Editing an antibody Fv against elongation factor Ts

The binder covered a patch of helices and loops on elongation factor Ts from Candidatus Giovannonibacteria, where aromatic side chains lay among charged and polar ones. Every structure and outcome described here was predicted computationally, and none was tested by experiment.

Target sequence: MADLSKELIQELRAKTGVSVMAIKKALDKTGGDTKKALEFLKDEASIVAAKKSDRETKAGIIQSYIHSGRIGVLVKLRCETDFVAKNEEFQTLAREIAMQIASSEAEDVRSLMNEQYIRNPSLSVSQYLKEAIGKFGENIEIAAFQKLEL

Starting Fv: VH: QVQLVQSGAEVKKPGSSVKVSCKASGGDFNDHIISWVRQAPGQGLEWMGGILGRFNLTNYAQKFQGRVTITADESTSTAYMELSSLRSEDTAVYYCARRPPYDDRSSSSSLLSLDIWGQGTTVTVSS VL: QSALTQPASVSASPGQSITISCTGTSSDVEDYDAFSWYQQHPGKAPKLLIFDVSKRLSGVSHRFSGSKSGNTASLTISGLQAEDEADYYCASSGEGEGGVFGTGTKVTVL

Folding the sequences together gives this model.
């Protein structure tokens, strides 16, 4: 295997946020092919999410979204620590999920999880959450939501 | 046994910046939350912010938002805290401290369960 | 504007017990449900004693115990010894971003 370029590692780290060691492993396994390395890392994110799925989620936030005064959503998004719960990117995740619910006809979390994610239709809501678990390094659950419509 | 070793004391002029390092040794850096806590002379402890080193996820106390930048270099197991626009009131000892990773026997959701502390870095701001 | 208020000082003789209170300021909503306690000797970094209200860190003397009622946490030091003379801080995540430390209590052993 040729030596891995520092620029390739930095590029992949900027795109994915994963550790340098995970990026080096991905590049090594894929012969330095950045597109294949990205696919490898996405598959690893799903494996990480599965491994964390049993961890207790004692922290979280309740986030709201109001659409034009006509649709109101509350979502309860749980995570493991208050550090993640208070992080701005986690709060943005909760708002994105609330916005998904606002445009959804899902009546429960299970149905919501199977929906195509509106802002990236190549993902289900379930897959979007798995990517978030890989990003934050904690188990994350959509615990509940409520929706009101005029 | 994990140790956090900080960079040495600094003397700074008002309006300048300081960057303090915190190197973890003897343990895994990836899943730890590293917090920065300061203590002015004769005063209490003040949480400034923290970072989850794996993804450079940061939280800052509102008092320091806009002046503090916390970063990590995973390859060297080192966290950094940079405080800009220094004033005499920023004279303090600056500590880094670690929250341990998830442990299902004693899982705590609190970010202020900081079990390992660095030795402290004295920053003096004088005109 | 969450804050954790502690008494400024507490003193007692060796062998006595003391209790240090740590009270959150938000009376409308209970925002503090996990508390930690730290001991700090002069010139040294803080040392974690108690986390999650009442859980003692491994290696910490059983003379230290923690409890909570509402937004008030308490640290009790039984059988007070000369080396217990230090500053003590409570801490919690509270409301808002990040964590908050209490105002600190100086314990003097007479």

Binder residues carry H: for the heavy chain or L: for the light chain, and target residues have no prefix. Numbering runs sequentially along each chain rather than following an antibody scheme.

In the starting model, H:Ile33, H:Asn59 and H:Leu111 gathered around Phe83, and H:Leu57 rested against Phe136. CDR-H3 and CDR-L3 both hydrogen-bonded to Asp82, while the binder's backbone bonded to Lys58, Lys86 and Asn87. Each variant was made from, and compared with, the current lead, the best design up to that point.

H:S107N, in CDR-H3, left predicted affinity essentially unchanged and was not kept. Serine and asparagine both hydrogen-bonded to Lys58 through their backbone. Such a bond does not directly involve the side chain, which probably explains why one small polar residue could replace another.

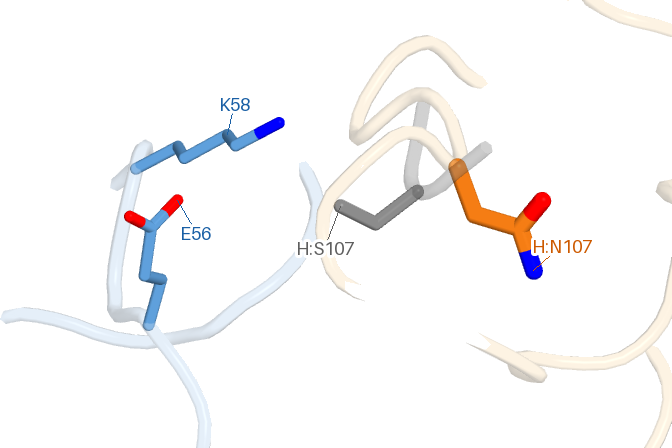
H:S107N near Glu56 and Lys58, with the old side chain in gray, the new one in orange and target residues in blue. These views use one predicted model apiece and draw its polar contacts as dashes; the text follows the consensus of the predictions, so the two can differ.

H:N59W, in CDR-H2, caused a large predicted loss and was discarded. The asparagine had lain against Phe83 and Asn87, hydrogen-bonding to the backbone of the former and also to the latter. With tryptophan, the complex could not be modelled reliably. A bulky indole probably could neither fit this spot nor reproduce the amide's bonds.

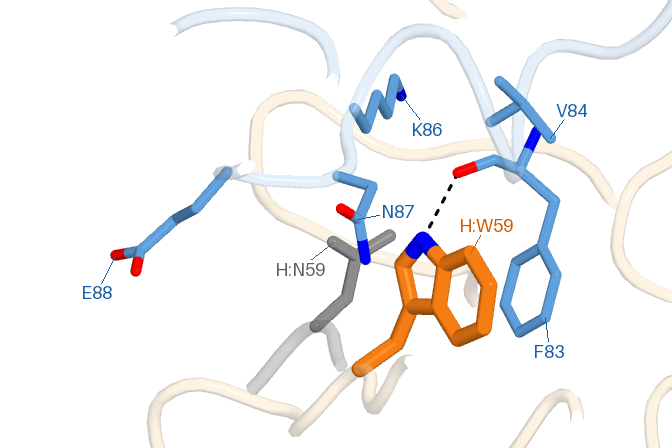
H:N59W beside Phe83, Lys86 and Asn87.

With L:E97W, in CDR-L3, predicted affinity decreased sharply, so the glutamate stayed. It had only grazed Lys86, and the variant gave no dependable binding arrangement. So faint a contact does not explain the loss, though the ring may have disturbed a loop whose backbone bonded to that lysine.

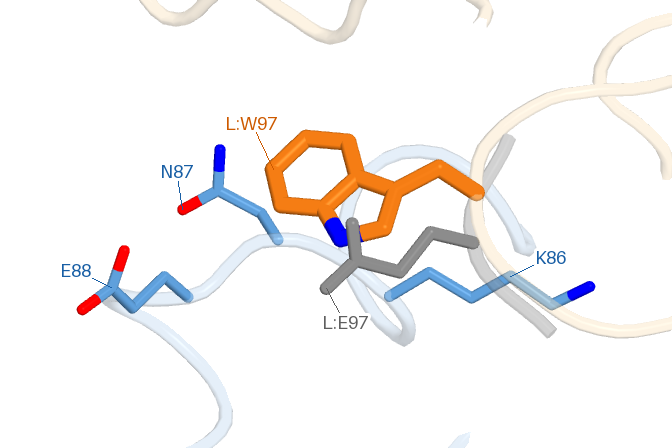
L:E97W near Lys86, Asn87 and Glu88.

H:F55G, in CDR-H2, outperformed the starting design in silico and became the current lead. Phenylalanine had merely brushed Gly134, Lys135 and Gly137, and glycine made only a glancing contact with Arg13. The benefit may have come from shedding a poorly buried ring, or from the backbone freedom that glycine allows.

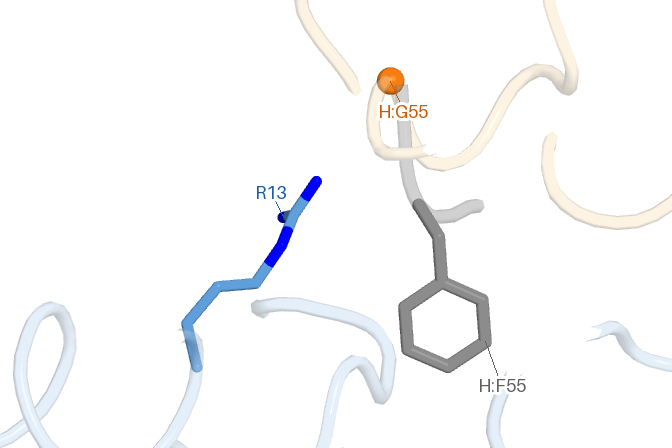
H:F55G near Arg13, with the old binder laid onto the new pose.

H:N59Y lowered predicted affinity steeply and was rejected. The asparagine's hydrogen bonds to Phe83 and Asn87 gave way to a complex that could not be placed with confidence. Tyrosine has a hydroxyl, but carries it at the far end of a ring, and like tryptophan it was probably too large here.

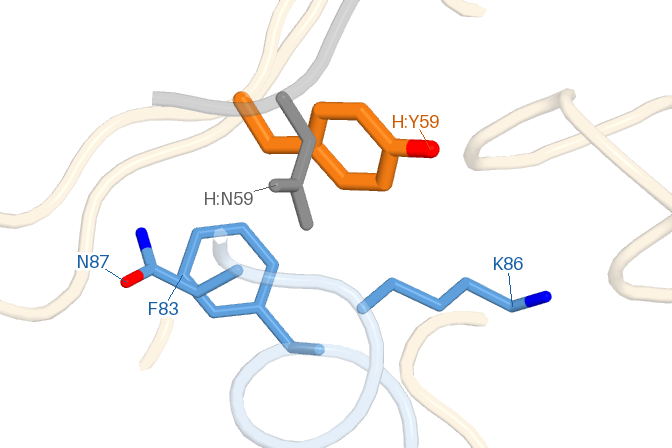
H:N59Y with Phe83, Lys86 and Asn87.

Predicted affinity increased with H:L52K, in CDR-H2, and this variant took over as the current lead. Leucine had scarcely reached Phe83 and Phe136. Lysine lay against Phe83 and Gly137, hydrogen-bonded to the Gly137 backbone and formed a salt bridge with Glu138. Its long, positively charged side chain apparently reached polar partners that leucine could not use.

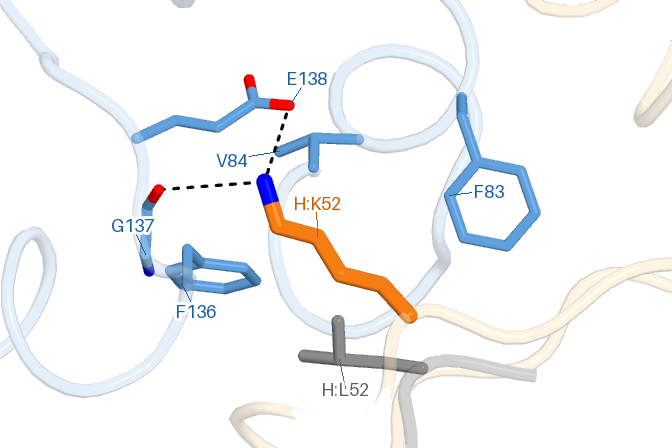
H:L52K among Phe83, Phe136, Gly137 and Glu138.

Together, H:T58K in CDR-H2 and H:P100I and H:S113A in CDR-H3 gave a predicted gain, and all three entered the current lead. H:Lys58 kept the threonine's backbone bond to Asn87, while the other two positions had no consistent target contact before or after. H:Leu111 settled against Asp82, and H:Lys52 drew away from Phe83. These small shifts did not clearly explain the gain, and no single edit could be credited.

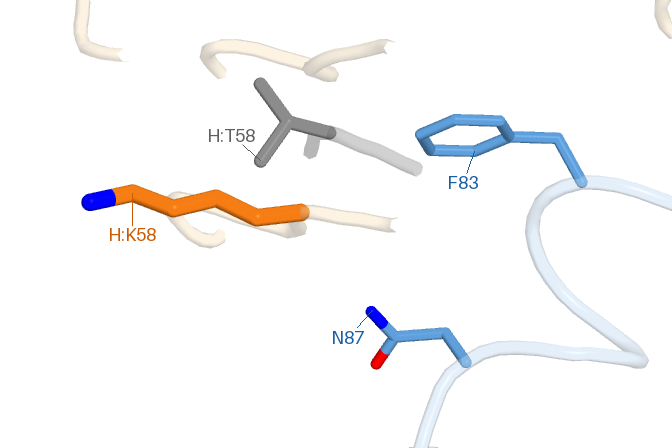
H:T58K near Phe83 and Asn87.

H:L57I, in CDR-H2, performed about as well as the current lead in silico and was set aside. Isoleucine preserved leucine's contacts with Asn87 and Phe136 and added Lys135, while H:Leu111 also met Lys86. Either aliphatic shape seemed to suit this surface, and the extra contacts brought no evident benefit.

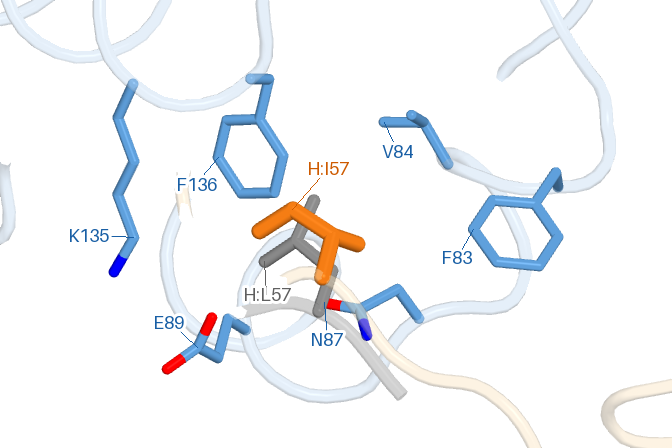
H:L57I beside Asn87, Lys135 and Phe136.

Combining H:N30H in CDR-H1 with H:G55V and H:S109R in CDR-H3 made little difference to predicted affinity, and the current lead stood. Histidine lost the asparagine's faint contact with Ser19. In CDR-H2, valine leaned on Lys135 and Phe136, replacing a backbone bond to Gly17 that the glycine had acquired. Arginine retained the serine's contact with Lys58 and backbone bond to Asp82, adding contact with Ala59 and a salt bridge to Asp82. H:Leu57 reached Phe83, but H:Leu111 let go of Asp82 and H:Arg54 left Lys135. Gains and losses may have cancelled.

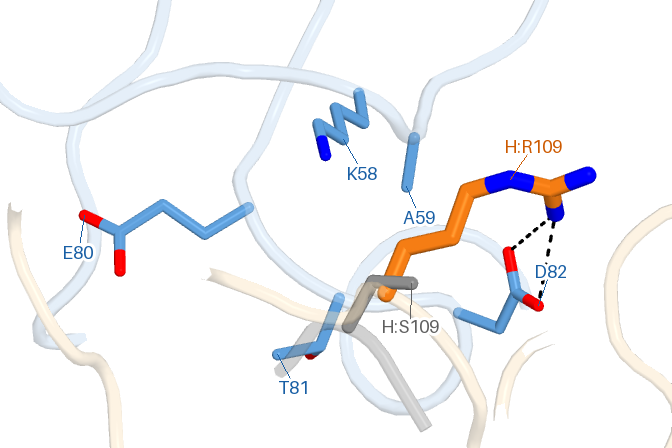
H:S109R near Lys58, Ala59 and Asp82.

A variant carrying H:N56S and H:L57G in CDR-H2 and H:L111T in CDR-H3 underperformed by a wide margin in silico and was dropped. Serine bonded to the Lys135 backbone, whereas asparagine had only skimmed Arg13 and Glu89. Threonine stayed against Phe83 and added hydrogen bonds to Asp82 and the Phe83 backbone, and H:Asp31 paired with the target's Lys52. However, glycine gave up the leucine's contact with Phe136, and H:Arg54 slipped off Lys135. The new polar bonds may have been poor compensation for removing two leucines, although the edits were not tested separately.

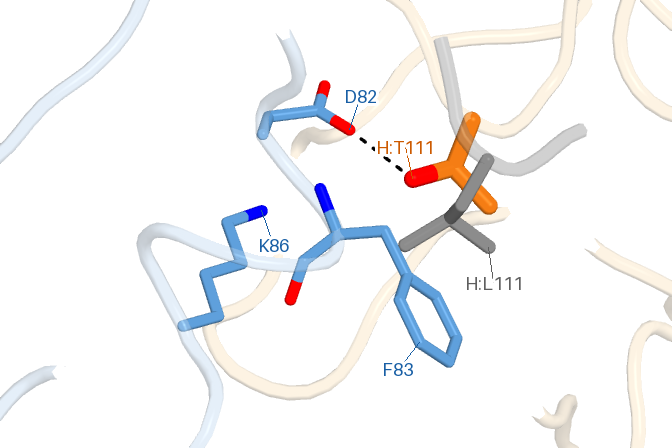
H:L111T with Asp82, Phe83 and Lys86.

Predicted affinity decreased when H:S108D in CDR-H3 was combined with L:G96E and L:G98W in CDR-L3, so none was adopted. Aspartate lost the serine's light touch on Glu80 and Thr81. Both glycines had bonded to Lys86 through their backbone. Afterwards the glutamate made no lasting contact, despite its complementary charge, and the tryptophan simply rested on the lysine. The glycines may have allowed the loop shape those bonds required, but the aspartate could also have contributed.

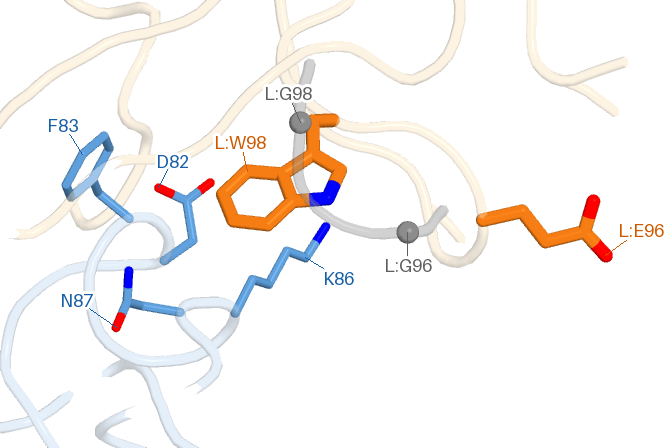
L:G98W and L:G96E near Asp82, Lys86 and Asn87.

H:N30Q, H:S109Y and H:L111Y together produced no clear predicted gain or loss and were not carried forward. Glutamine, like asparagine, hardly met Ser19. Both tyrosines kept the backbone bonds to Asp82, with H:Tyr109 lying against Lys58 and Asp82, and H:Tyr111 covering Asp82 and Phe83 as leucine had. Elsewhere, L:Gly96 lost its bond to Lys86, and a like-charge approach between L:Lys55 and the target's Lys58 disappeared. These CDR-H3 positions seemed to have room for rings.

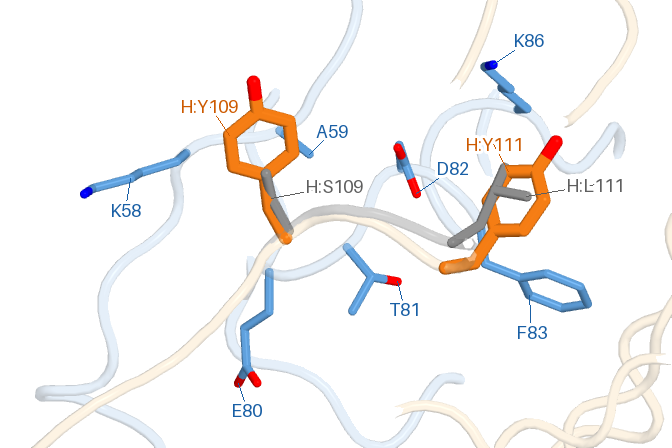
H:S109Y and H:L111Y around Lys58, Asp82 and Phe83.

H:S110I, in CDR-H3, brought a predicted loss, and serine was retained. It had been in only marginal contact with Asp82, whereas isoleucine formed a backbone bond to it and H:Arg99 gained a salt bridge there. Yet H:Ser109 lost its backbone bond to Asp82, H:Leu111 no longer pressed against that residue, and H:Lys52 lost its bond to Gly137. The larger side chain probably shifted the loop at its neighbors' expense.

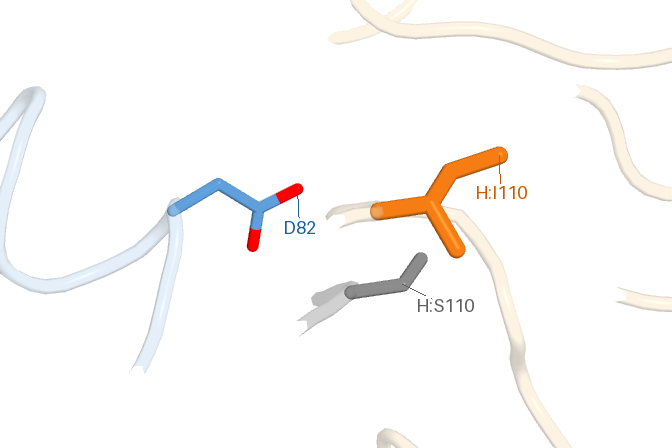
H:S110I next to Asp82.

For H:I33L in CDR-H1 with H:S109H and H:S110K, predicted affinity fell greatly, leaving the current lead in place. Leucine kept the isoleucine's contact with Phe83 but lost Thr81. Histidine preserved the serine's contacts and added Ala59, while lysine, like the serine before it, only grazed Asp82. Although H:Arg99 and H:Tyr102 gained contacts, H:Leu111 lost its hold on both Asp82 and Phe83. Enlarging H:Ser110 may again have displaced the loop, but the other edits could share responsibility.

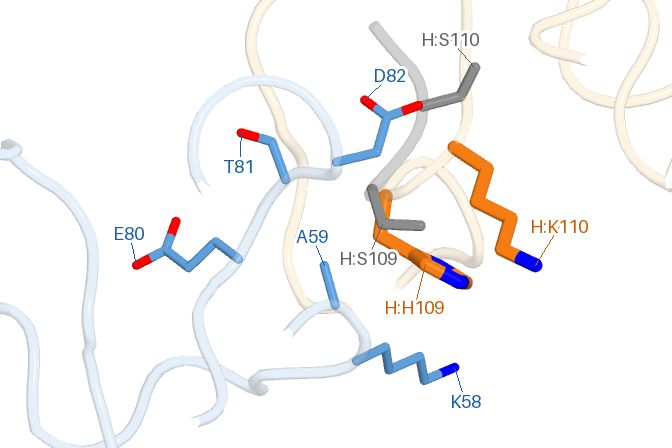
H:S109H and H:S110K near Lys58, Ala59 and Asp82.

H:N59I underperformed the current lead in silico and was not retained. Isoleucine sat against Phe83, Lys86 and Asn87, but its side chain could not make the asparagine's hydrogen bonds. Taken with the heavier predicted losses from tryptophan and tyrosine, this suggested that both compact size and polarity mattered here.

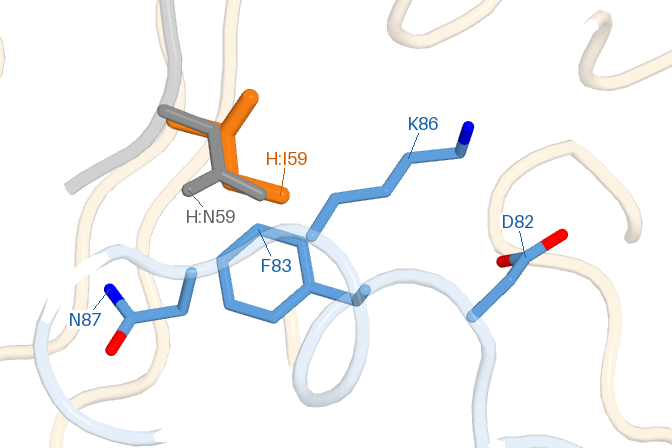
H:N59I among Phe83, Lys86 and Asn87.

The best design overall carried H:L52K, H:F55G, H:T58K, H:P100I and H:S113A. Its predicted affinity was far higher than that of the starting design, and its interface was modelled with confidence.

Final Fv: VH: QVQLVQSGAEVKKPGSSVKVSCKASGGDFNDHIISWVRQAPGQGLEWMGGIKGRGNLKNYAQKFQGRVTITADESTSTAYMELSSLRSEDTAVYYCARRIPYDDRSSSSSLLALDIWGQGTTVTVSS VL: QSALTQPASVSASPGQSITISCTGTSSDVEDYDAFSWYQQHPGKAPKLLIFDVSKRLSGVSHRFSGSKSGNTASLTISGLQAEDEADYYCASSGEGEGGVFGTGTKVTVL

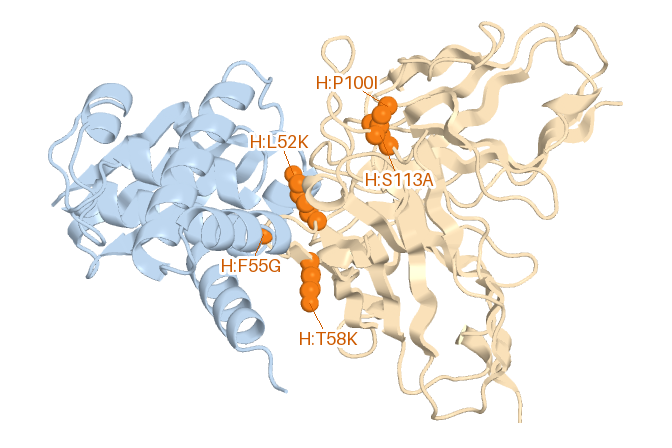
The whole final complex, with the target in pale blue, the binder in pale orange and side chains that differ from the start as orange spheres.

The predictions favored a binder built around the target's Asp82, Phe83, Lys86 and Asn87, with a second hold on Phe136, Gly137 and Glu138. The clearest preferences were a compact amide at H:Asn59, bonding to the Phe83 backbone and Asn87, and a long positive side chain at H:Lys52, reaching Glu138. Glycine was preferred to phenylalanine at H:55. Leucine or isoleucine served at H:57 against Phe136, and the better-performing designs kept H:Ile33 and either leucine or tyrosine at H:111 against Phe83. A small H:Ser110 appeared to help CDR-H3 meet Asp82, while the CDR-L3 glycines seemed suited to backbone bonding with Lys86.

The predictions disfavored aromatic or purely hydrophobic replacements for H:Asn59, added bulk at H:Ser110 and tryptophan at L:Glu97. Less certainly, because the edits came in groups, they argued against shrinking the two leucines or replacing the CDR-L3 glycines. New contacts were a poor guide by themselves, especially when neighboring residues lost theirs.